The surface covered by this nanobody lies on a bacterial MaoC-like domain-containing protein, where short helical stretches meet neighbouring loops. It offers aromatic and aliphatic side chains to pack against, interspersed with backbone groups available for hydrogen bonding.

Target sequence: MAVTWDQVQEGQELPVLKKNCTTQQLVQWAAGSGDFYQIHYDKDFAIGTGLKGIIVHGALKNAFLGQLVHDWVGNNARIQKYGCSYRGMDYPNEDILCKGVVTKKYEEGGNKLVDLNVWTETADGNKTTPGTATVVFN

Starting nanobody: QVQLVESGGGLVQPRGSLRLSCAASGFTISTYPMSWYRQAPGKEREMVSTIFKGDGLENYSDSVKGRFTISRDNAKNTVYLHMNSLKPEDTAVYYCNAPHYKGIPWGQGTQVTVSS

Predicted starting complex, target first:
Amino acid sequence: MAVTWDQVQEGQELPVLKKNCTTQQLVQWAAGSGDFYQIHYDKDFAIGTGLKGIIVHGALKNAFLGQLVHDWVGNNARIQKYGCSYRGMDYPNEDILCKGVVTKKYEEGGNKLVDLNVWTETADGNKTTPGTATVVFN
Amino acid sequence: QVQLVESGGGLVQPRGSLRLSCAASGFTISTYPMSWYRQAPGKEREMVSTIFKGDGLENYSDSVKGRFTISRDNAKNTVYLHMNSLKPEDTAVYYCNAPHYKGIPWGQGTQVTVSS
């Protein structure tokens, strides 16, 4: 379940985390986060800008990638650094696949560190939210 | 008075590049989604790209994706369209607009012609 330091290998893929957001969940996220940009809840607004409909908040997808990493390391590590960019759209009621790969395993200043590429993609393989993370193992 | 002025068009060879500008006055572009459109003779105006407010999520039509880049300079109140790898099919008058600012008049546009 949770990976240990000795089990980590560069090139290793994380277990896929699958998400699927309802429009109601987007409303809940907007209320909790304070992000009321109309592309997340107003279909006519979103379509008027060229989108196919309302879209999932970037920050919510960012949170999904945090969960991807935490599910992988459990209590064996903590996230030291983490960020992503919002390159594409994810729509409610469509699968969001959260994926990651180990890019570097190293020690620095007495710390056991792992760098990751993490991203979300559609069922068709379109990468929508690329990012990176660094975890520090106990 | 709300006004949009497009510029930067011209005649260019295939695979060439152009940068279009859209100078806005009478409103602040940073608070609206801003879009580029194009209209070829005998065709309806079509949206080719949108830049959203805030950190600038960008959307592109399939026909320009990977070749065109939208950007803005909020200090200059100006939206740009950077066009690369131009094709004869990109020949059109290009316009900018704010799709959710009601009553904003279309500008004159700027002609882009890609020679065949």
């Amino acid at each position: 379940m949770a990976v240990t330091w000795d089990q980590v290998q560069e090139g290793q893929e994380l277990p896929v985390l699958k998400k699927n957001c309802t429009t109601q969940q987007l409303v809940q996220w907007a209320a909790g986060s304070g992000d009321f940009y109309q592309i997340h809840y107003d279909k006519d607004f979103a379509i008027g800008t060229g989108l196919k409909g309302i879209i999932v908040h970037g920050a919510l997808k960012n949170a999904f990638l945090g969960q991807l990493v935490h599910d992988w390391v459990g209590n064996n590590a903590r996230i030291q650094k983490y960020g992503c960019s919002y390159r594409g759209m994810d729509y409610p009621n469509e699968d969001i696949l959260c994926k990651g790969v180990v890019t570097k395993k190293y020690e620095e200043g007495g710390n056991k560190l792992v760098d990751l590429n993490v991203w979300t993609e559609t069922a068709d393989g379109n990468k929508t939210t690329p990012g990176t993370a660094t975890v520090v193992f106990n | 008075q709300v006004q949009l002025v497009e510029s930067g068009g011209g005649l260019v060879q295939p695979r060439g590049s152009l940068r279009l500008s859209c100078a806005a006055s009478g409103f602040t572009i940073s608070t609206y989604p801003m879009s580029w459109y194009r209209q070829a003779p005998g065709k309806e105006r079509e949206m080719v790209s949108t830049i959203f407010k805030g950190d600038g999520l960008e959307n592109y039509s399939d026909s320009v994706k990977g070749r065109f880049t939208i950007s803005r300079d909020n200090a200059k109140n100006t939206v740009y369209l950077h066009m690369n790898s131009l094709k004869p099919e990109d020949t059109a008058v290009y316009y900018c607009n704010a799709p959710h600012y009601k009553g904003i008049p279309w500008g004159q546009g700027t002609q882009v012609t890609v020679s065949s």

Residues are numbered sequentially along each chain, without an antibody numbering scheme. All structures and binding effects described here were computed rather than measured, and may be mistaken.

In the starting model, the nanobody's CDR1 lay against target F45 and T49, and CDR3 met target F45 and G48. CDR2 spanned target Y37, I39, T49, G50, L51 and M89, while framework residue M47 rested on target T49 and G50. This design was the first lead, and each trial was built on the current lead and compared with it.

Trial 1 made the changes P33L/F52Y, and predicted binding was weaker. In the current lead, P33 of CDR1 sat against target F45 and T49, and F52 of CDR2 lay among target Y37, I39, T49 and L51. The variant could not be placed reliably, so its contacts were unknown. Leucine is bulkier than proline and tyrosine adds a hydroxyl, so either might have crowded this patch.

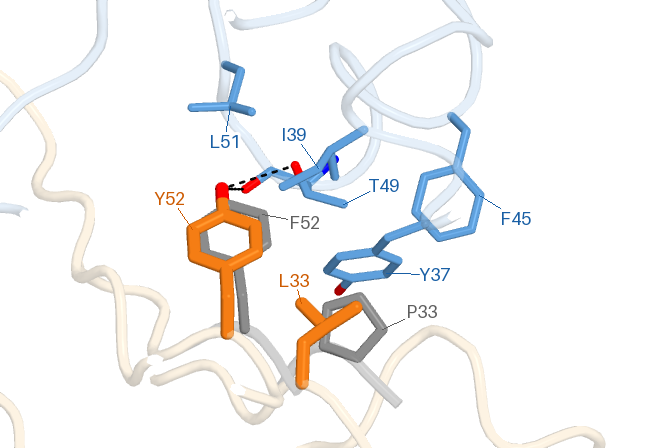
P33L/F52Y with target Y37, I39, F45, T49 and L51, showing old side chains in gray, new ones in orange and target residues in blue. Here and below, any dashes link polar atoms that lie close in one sampled model; the text goes by what most predictions agree on, which may be fewer bonds.

Trial 2, T50I in CDR2, ranked far lower. The binder's threonine had packed against target T49 and hydrogen bonded to its backbone. Isoleucine keeps the branched shape but is larger and has no hydroxyl. No dependable binding mode emerged, leaving both a lost hydrogen bond and crowding as possible causes.

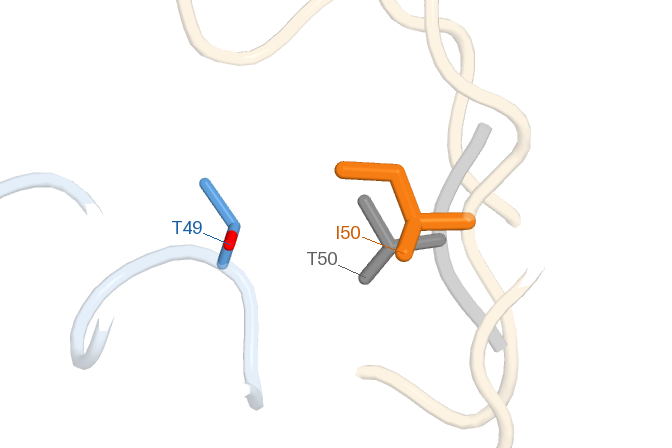
T50I beside target T49.

With T50A in trial 3, predicted affinity was much lower, and the arrangement of the complex was again uncertain. Alanine is too small for crowding to be a likely problem, but it cannot form the side-chain bond to the backbone of target T49 and offers less surface for packing.

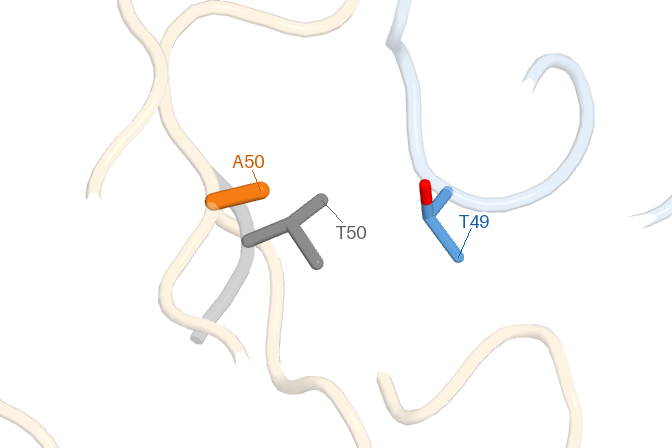
T50A beside target T49.

Trial 4 combined K53D/P99Q and was predicted to weaken binding greatly. K53 in CDR2 had leaned on target Y37 and hydrogen bonded to it through its own backbone, while P99 in CDR3 only grazed target G48 and T49. The variant had no trustworthy placement. The charge reversal could have been responsible, as could the loss of a proline that restrained CDR3.

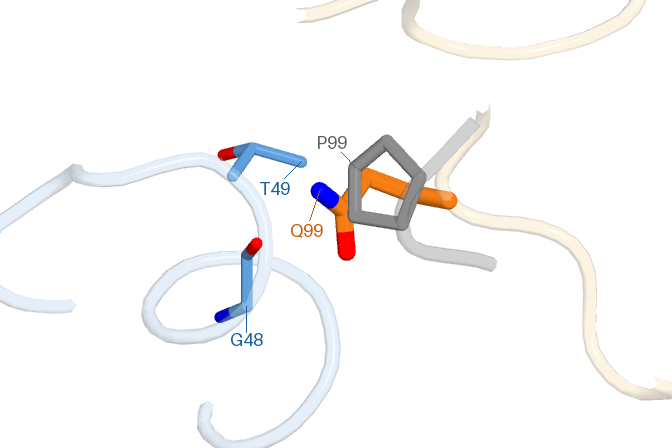
P99Q near target G48 and T49, with the variant laid onto the earlier design's pose.

Trial 5 tried T50S, which ranked far below the current lead. Serine retains a hydroxyl that could in principle reach the backbone of target T49, yet the model did not settle on a clear complex. A hydroxyl alone therefore seemed insufficient. Threonine's methyl group may both pack against the target and hold the hydroxyl in a suitable orientation.

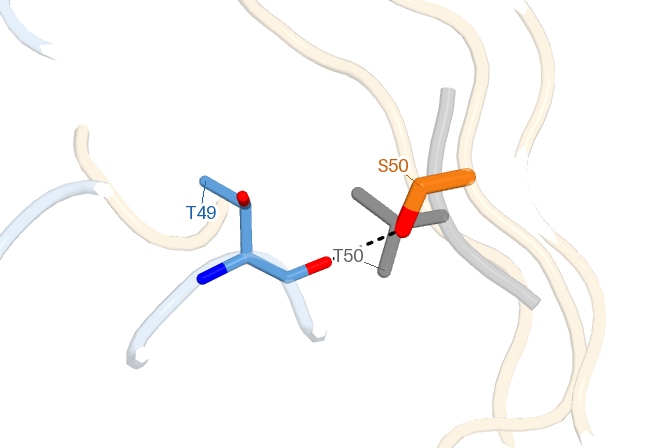
T50S beside target T49.

In trial 6, the CDR3 changes P99V/H100D gave weaker predicted binding. The binder's H100 had hydrogen bonded to the backbone of target F45 and rested against F45 and G48, with binder P99 at the fringe of the interface. New contacts could not be assigned with confidence. If histidine donated its bond to a backbone carbonyl, a charged aspartate could not replace it, although valine may also have altered the loop.

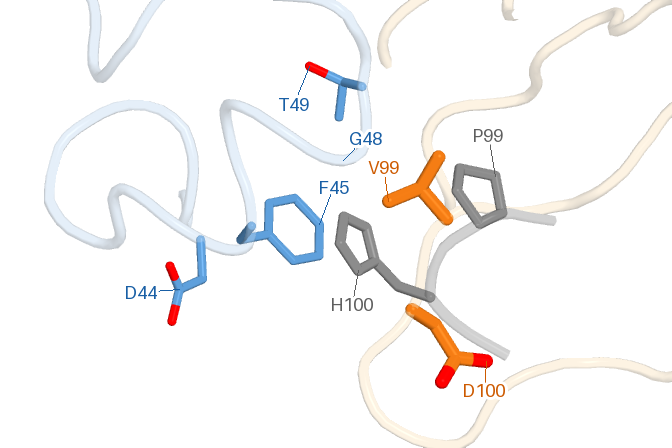
P99V/H100D with target D44, F45, G48 and T49.

P33L/H100M, in trial 7, lowered predicted affinity sharply. Both original binder residues had touched target F45, and the variant's position on the target was unresolved. Methionine supplies nonpolar surface but cannot donate a side-chain hydrogen bond as histidine can. Its effect could not be separated from that of the leucine.

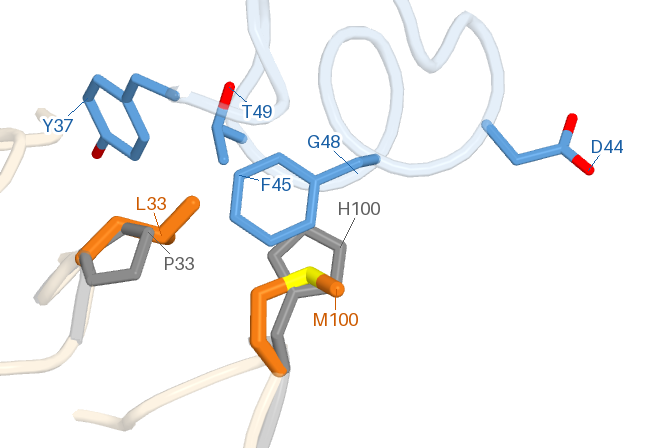
P33L/H100M with target Y37, D44, F45, G48 and T49, the variant superimposed on the earlier design's pose.

Trial 8 made the single change F52A, and predicted binding was far weaker. The binder's phenyl ring had filled the space among target Y37, I39, T49 and L51. How the alanine variant would sit was unclear, but a lone methyl group probably left too much of this largely nonpolar patch uncovered.

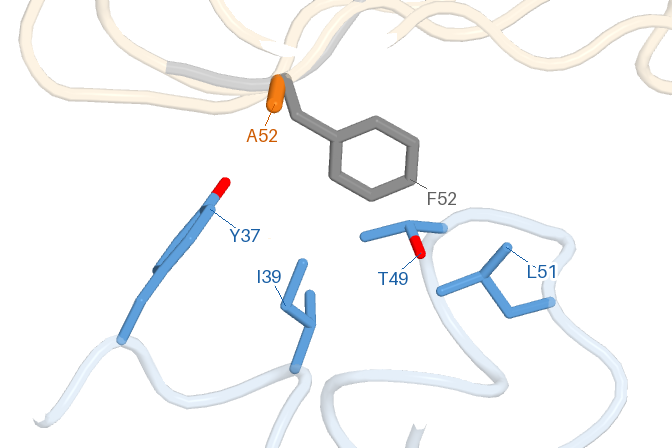
F52A with target Y37, I39, T49 and L51, the variant overlaid on the earlier design's pose.

Trial 9 introduced P33L/P99I and ranked far lower. Both binder prolines had been close to target T49, and their replacement left no reliable model of the interface. Larger side chains or looser loops might explain this. Every variant containing P33L had ranked lower, but always with a second change, so the evidence against leucine was indirect. The starting design remained the current lead.

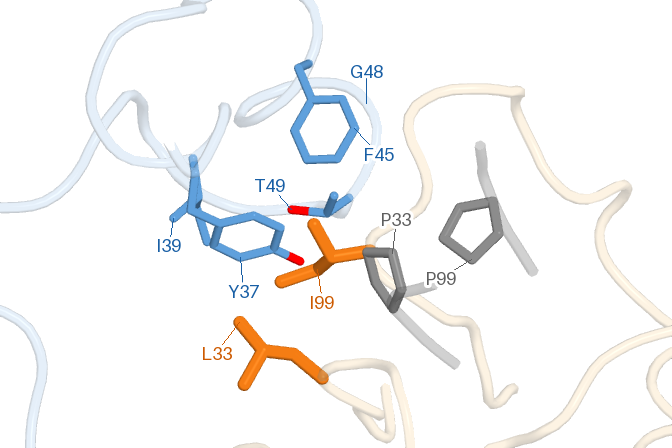
P33L/P99I with target Y37, I39, F45, G48 and T49.

Trial 10 paired F52L/D55E in CDR2 and was predicted to strengthen binding, so it became the current lead. Leucine only brushed target T49 and I55, giving up the broad packing of phenylalanine. The binder's D55 had made no steady contact, whereas glutamate, one methylene longer, reached target Y86. Binder L57 also gained packing against target R87, and binder H100 gained a hydrogen bond to target T49. A smaller but still hydrophobic residue at 52 may have let the nanobody settle differently, or the glutamate may have drawn CDR2 toward the target's Y86 loop. Neither change was tested alone.

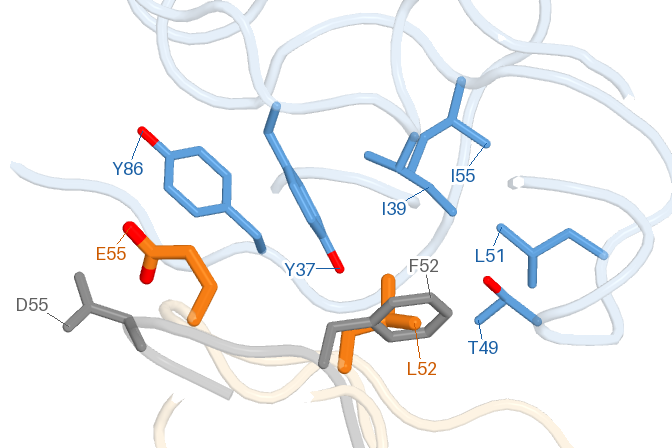
F52L/D55E with target Y37, I39, T49, L51, I55 and Y86.

With K53R in trial 11, predicted affinity was lower. Arginine lay against target Y37 just as lysine had, and carried the same charge, but binder N59 lost its packing against target M89. The bulkier end of arginine may have shifted CDR2, though the contacts at position 53 did not themselves explain the result.

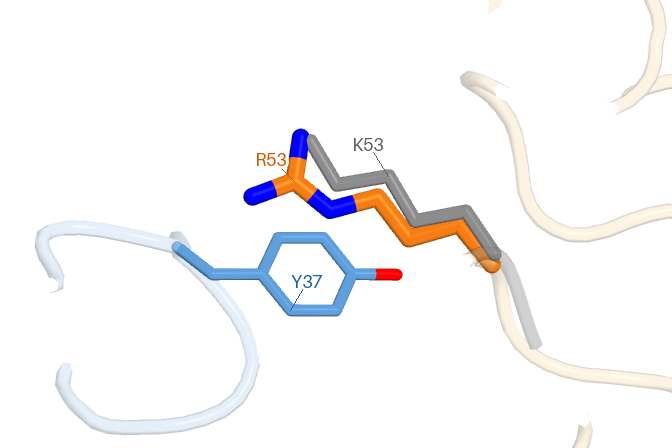
K53R beside target Y37.

Trial 12, H100N, left predicted binding about the same and was not carried forward. Asparagine reproduced the histidine's hydrogen bonds to the target's F45 backbone and T49, along with its packing against F45 and G48. Binder P99 also came to rest on target T49. An amide can present a hydrogen-bond donor at much the same reach as a histidine ring nitrogen, which suggested that the polar group mattered more than the ring.

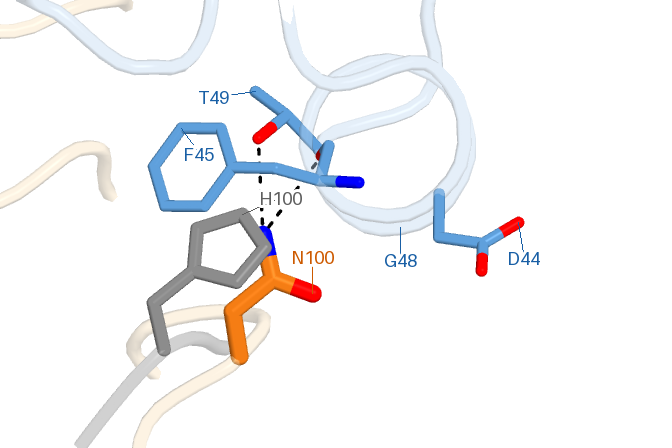
H100N with target D44, F45, G48 and T49.

In trial 13, K53R/H100L ranked far lower. Binder K53 had rested on target Y37 and binder H100 had bonded to target F45 and T49, but the variant's contacts could not be established. The drop was larger than for K53R alone on the same lead, which pointed to an added cost from leucine, plausibly because its side chain cannot hydrogen bond.

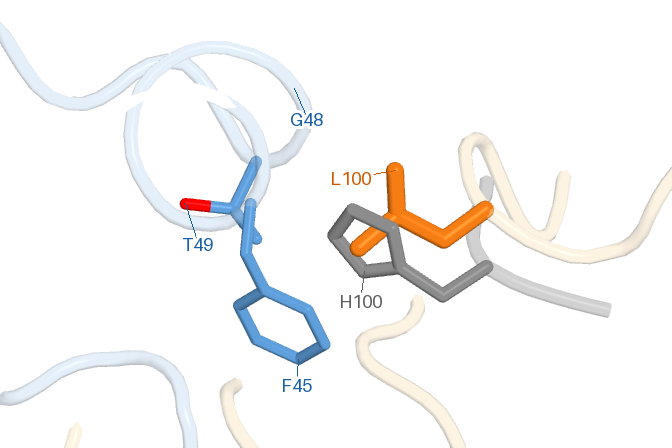
H100L with target F45, G48 and T49.

T50N/H100V, in trial 14, gave much weaker predicted binding. It replaced two binder residues that hydrogen bonded to the target backbone, at T49 and F45 respectively, and no well-defined complex resulted. Valine has no polar group, and asparagine, though polar, differs from threonine in reach and shape. Either change or both could have caused the loss.

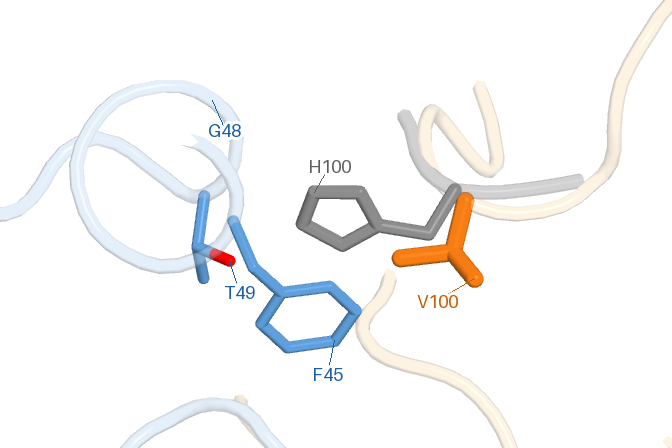
H100V with target F45, G48 and T49, the variant placed on the earlier design's pose.

Trial 15 made the CDR1 change P33D, and predicted affinity was higher. Proline had by then packed only against target T49. Aspartate kept that contact and added hydrogen bonds to target Y37 and T49, while binder N59 lost its contact with target M89. Tyrosine and threonine both carry hydroxyls that can donate to a carboxylate, so a short acidic side chain probably satisfied polar groups that proline could not. P33D joined F52L/D55E in the current lead.

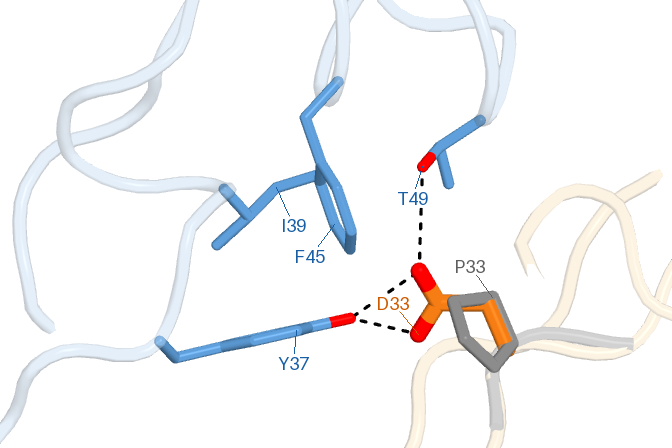
P33D with target Y37, I39, F45 and T49.

Trial 16, L57I/E58L in CDR2, was predicted to weaken binding greatly. The binder's L57 had lain along target R87, G88 and M89, whereas isoleucine met Y86 and M89. Binder position 58 only skimmed target M89 before and after, and binder N59 regained its packing there. Isoleucine branches nearer the backbone and may have followed this target loop less well, while leucine at 58 replaced a charge with nonpolar surface that found little to cover. These modest shifts did not fully account for so large a drop.

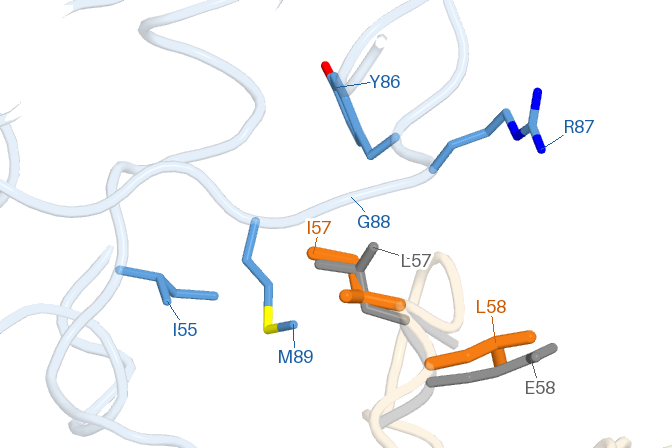
L57I/E58L with target I55, Y86, R87, G88 and M89.

Trial 17 combined K53R/H100N and ranked higher, becoming the current lead. Arginine stayed against target Y37. Asparagine kept the bond to the target's F45 backbone and the packing against F45 and G48, but lacked histidine's bond to T49. The gains came elsewhere, as binder L52 closed onto target I39 and T49 and binder P99 onto target T49. Before P33D was present, K53R alone had ranked lower and H100N alone had been neutral. The benefit therefore seemed to depend on the pairing, on the binder's new aspartate, or on both.

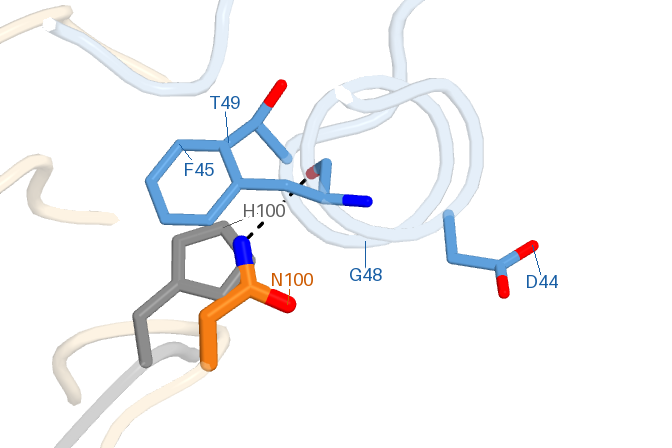
H100N with target D44, F45, G48 and T49.

With N59D in trial 18, predicted binding was weaker, and the current lead stood. This CDR2 asparagine had hydrogen bonded to the backbone of target G50 and packed against target L51, and aspartate kept only the packing. It has nearly the same shape but no amide to donate to a backbone carbonyl, a likely reason for the loss. Binder D33 also lost packing against target Y37, as did binder L52 against target T49. New contacts from binder M47 to target G50 and from binder N100 to target T49 apparently did not compensate.

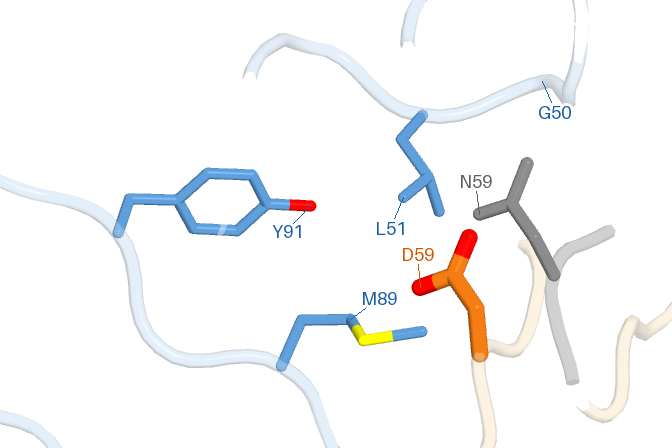
N59D with target G50, L51, M89 and Y91.

The best design was that of trial 17, carrying P33D/F52L/K53R/D55E/H100N. It ranked far higher than the starting nanobody, and its interface was predicted with confidence.

Final nanobody: QVQLVESGGGLVQPRGSLRLSCAASGFTISTYDMSWYRQAPGKEREMVSTILRGEGLENYSDSVKGRFTISRDNAKNTVYLHMNSLKPEDTAVYYCNAPNYKGIPWGQGTQVTVSS

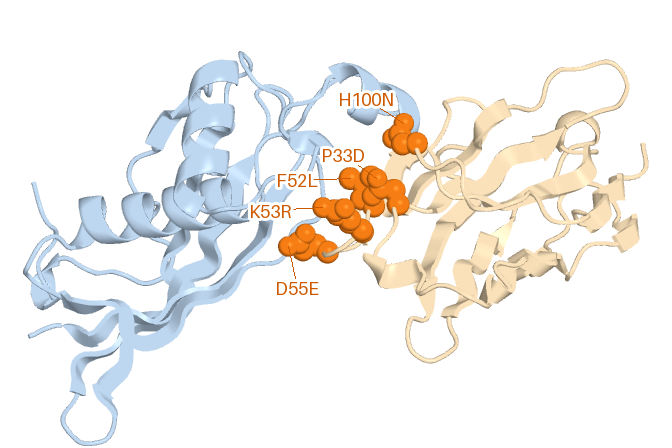
The whole final complex, with the target in pale blue, the binder in pale orange and the side chains that differ from the start as orange spheres.

The predictions favored a binder that surrounded target T49 and hydrogen bonded to the nearby backbone through compact polar side chains. Three binder positions supplied those bonds: threonine at 50 for target T49, asparagine at 59 for target G50, and histidine or asparagine at 100 for target F45. Aspartate at binder position 33 added a polar partner for target Y37. Around these, the favored design had a sizeable hydrophobic residue at 52 facing target I39 and T49, with leucine at 57 along the target loop from Y86 to M89 and glutamate at 55 against target Y86. Leucine at 52 and glutamate at 55 were supported only as a pair, and arginine at 53 was favored only alongside binder D33 and N100.

The predictions argued most directly against replacing binder T50, even with serine, shrinking position 52 to alanine, or putting aspartate at 59. Nonpolar or acidic residues at 100, leucine at 33, tyrosine at 52, aspartate at 53, replacements of P99 and the pair L57I/E58L also appeared only in lower-ranked designs, although each change came with another and its own cost remained uncertain.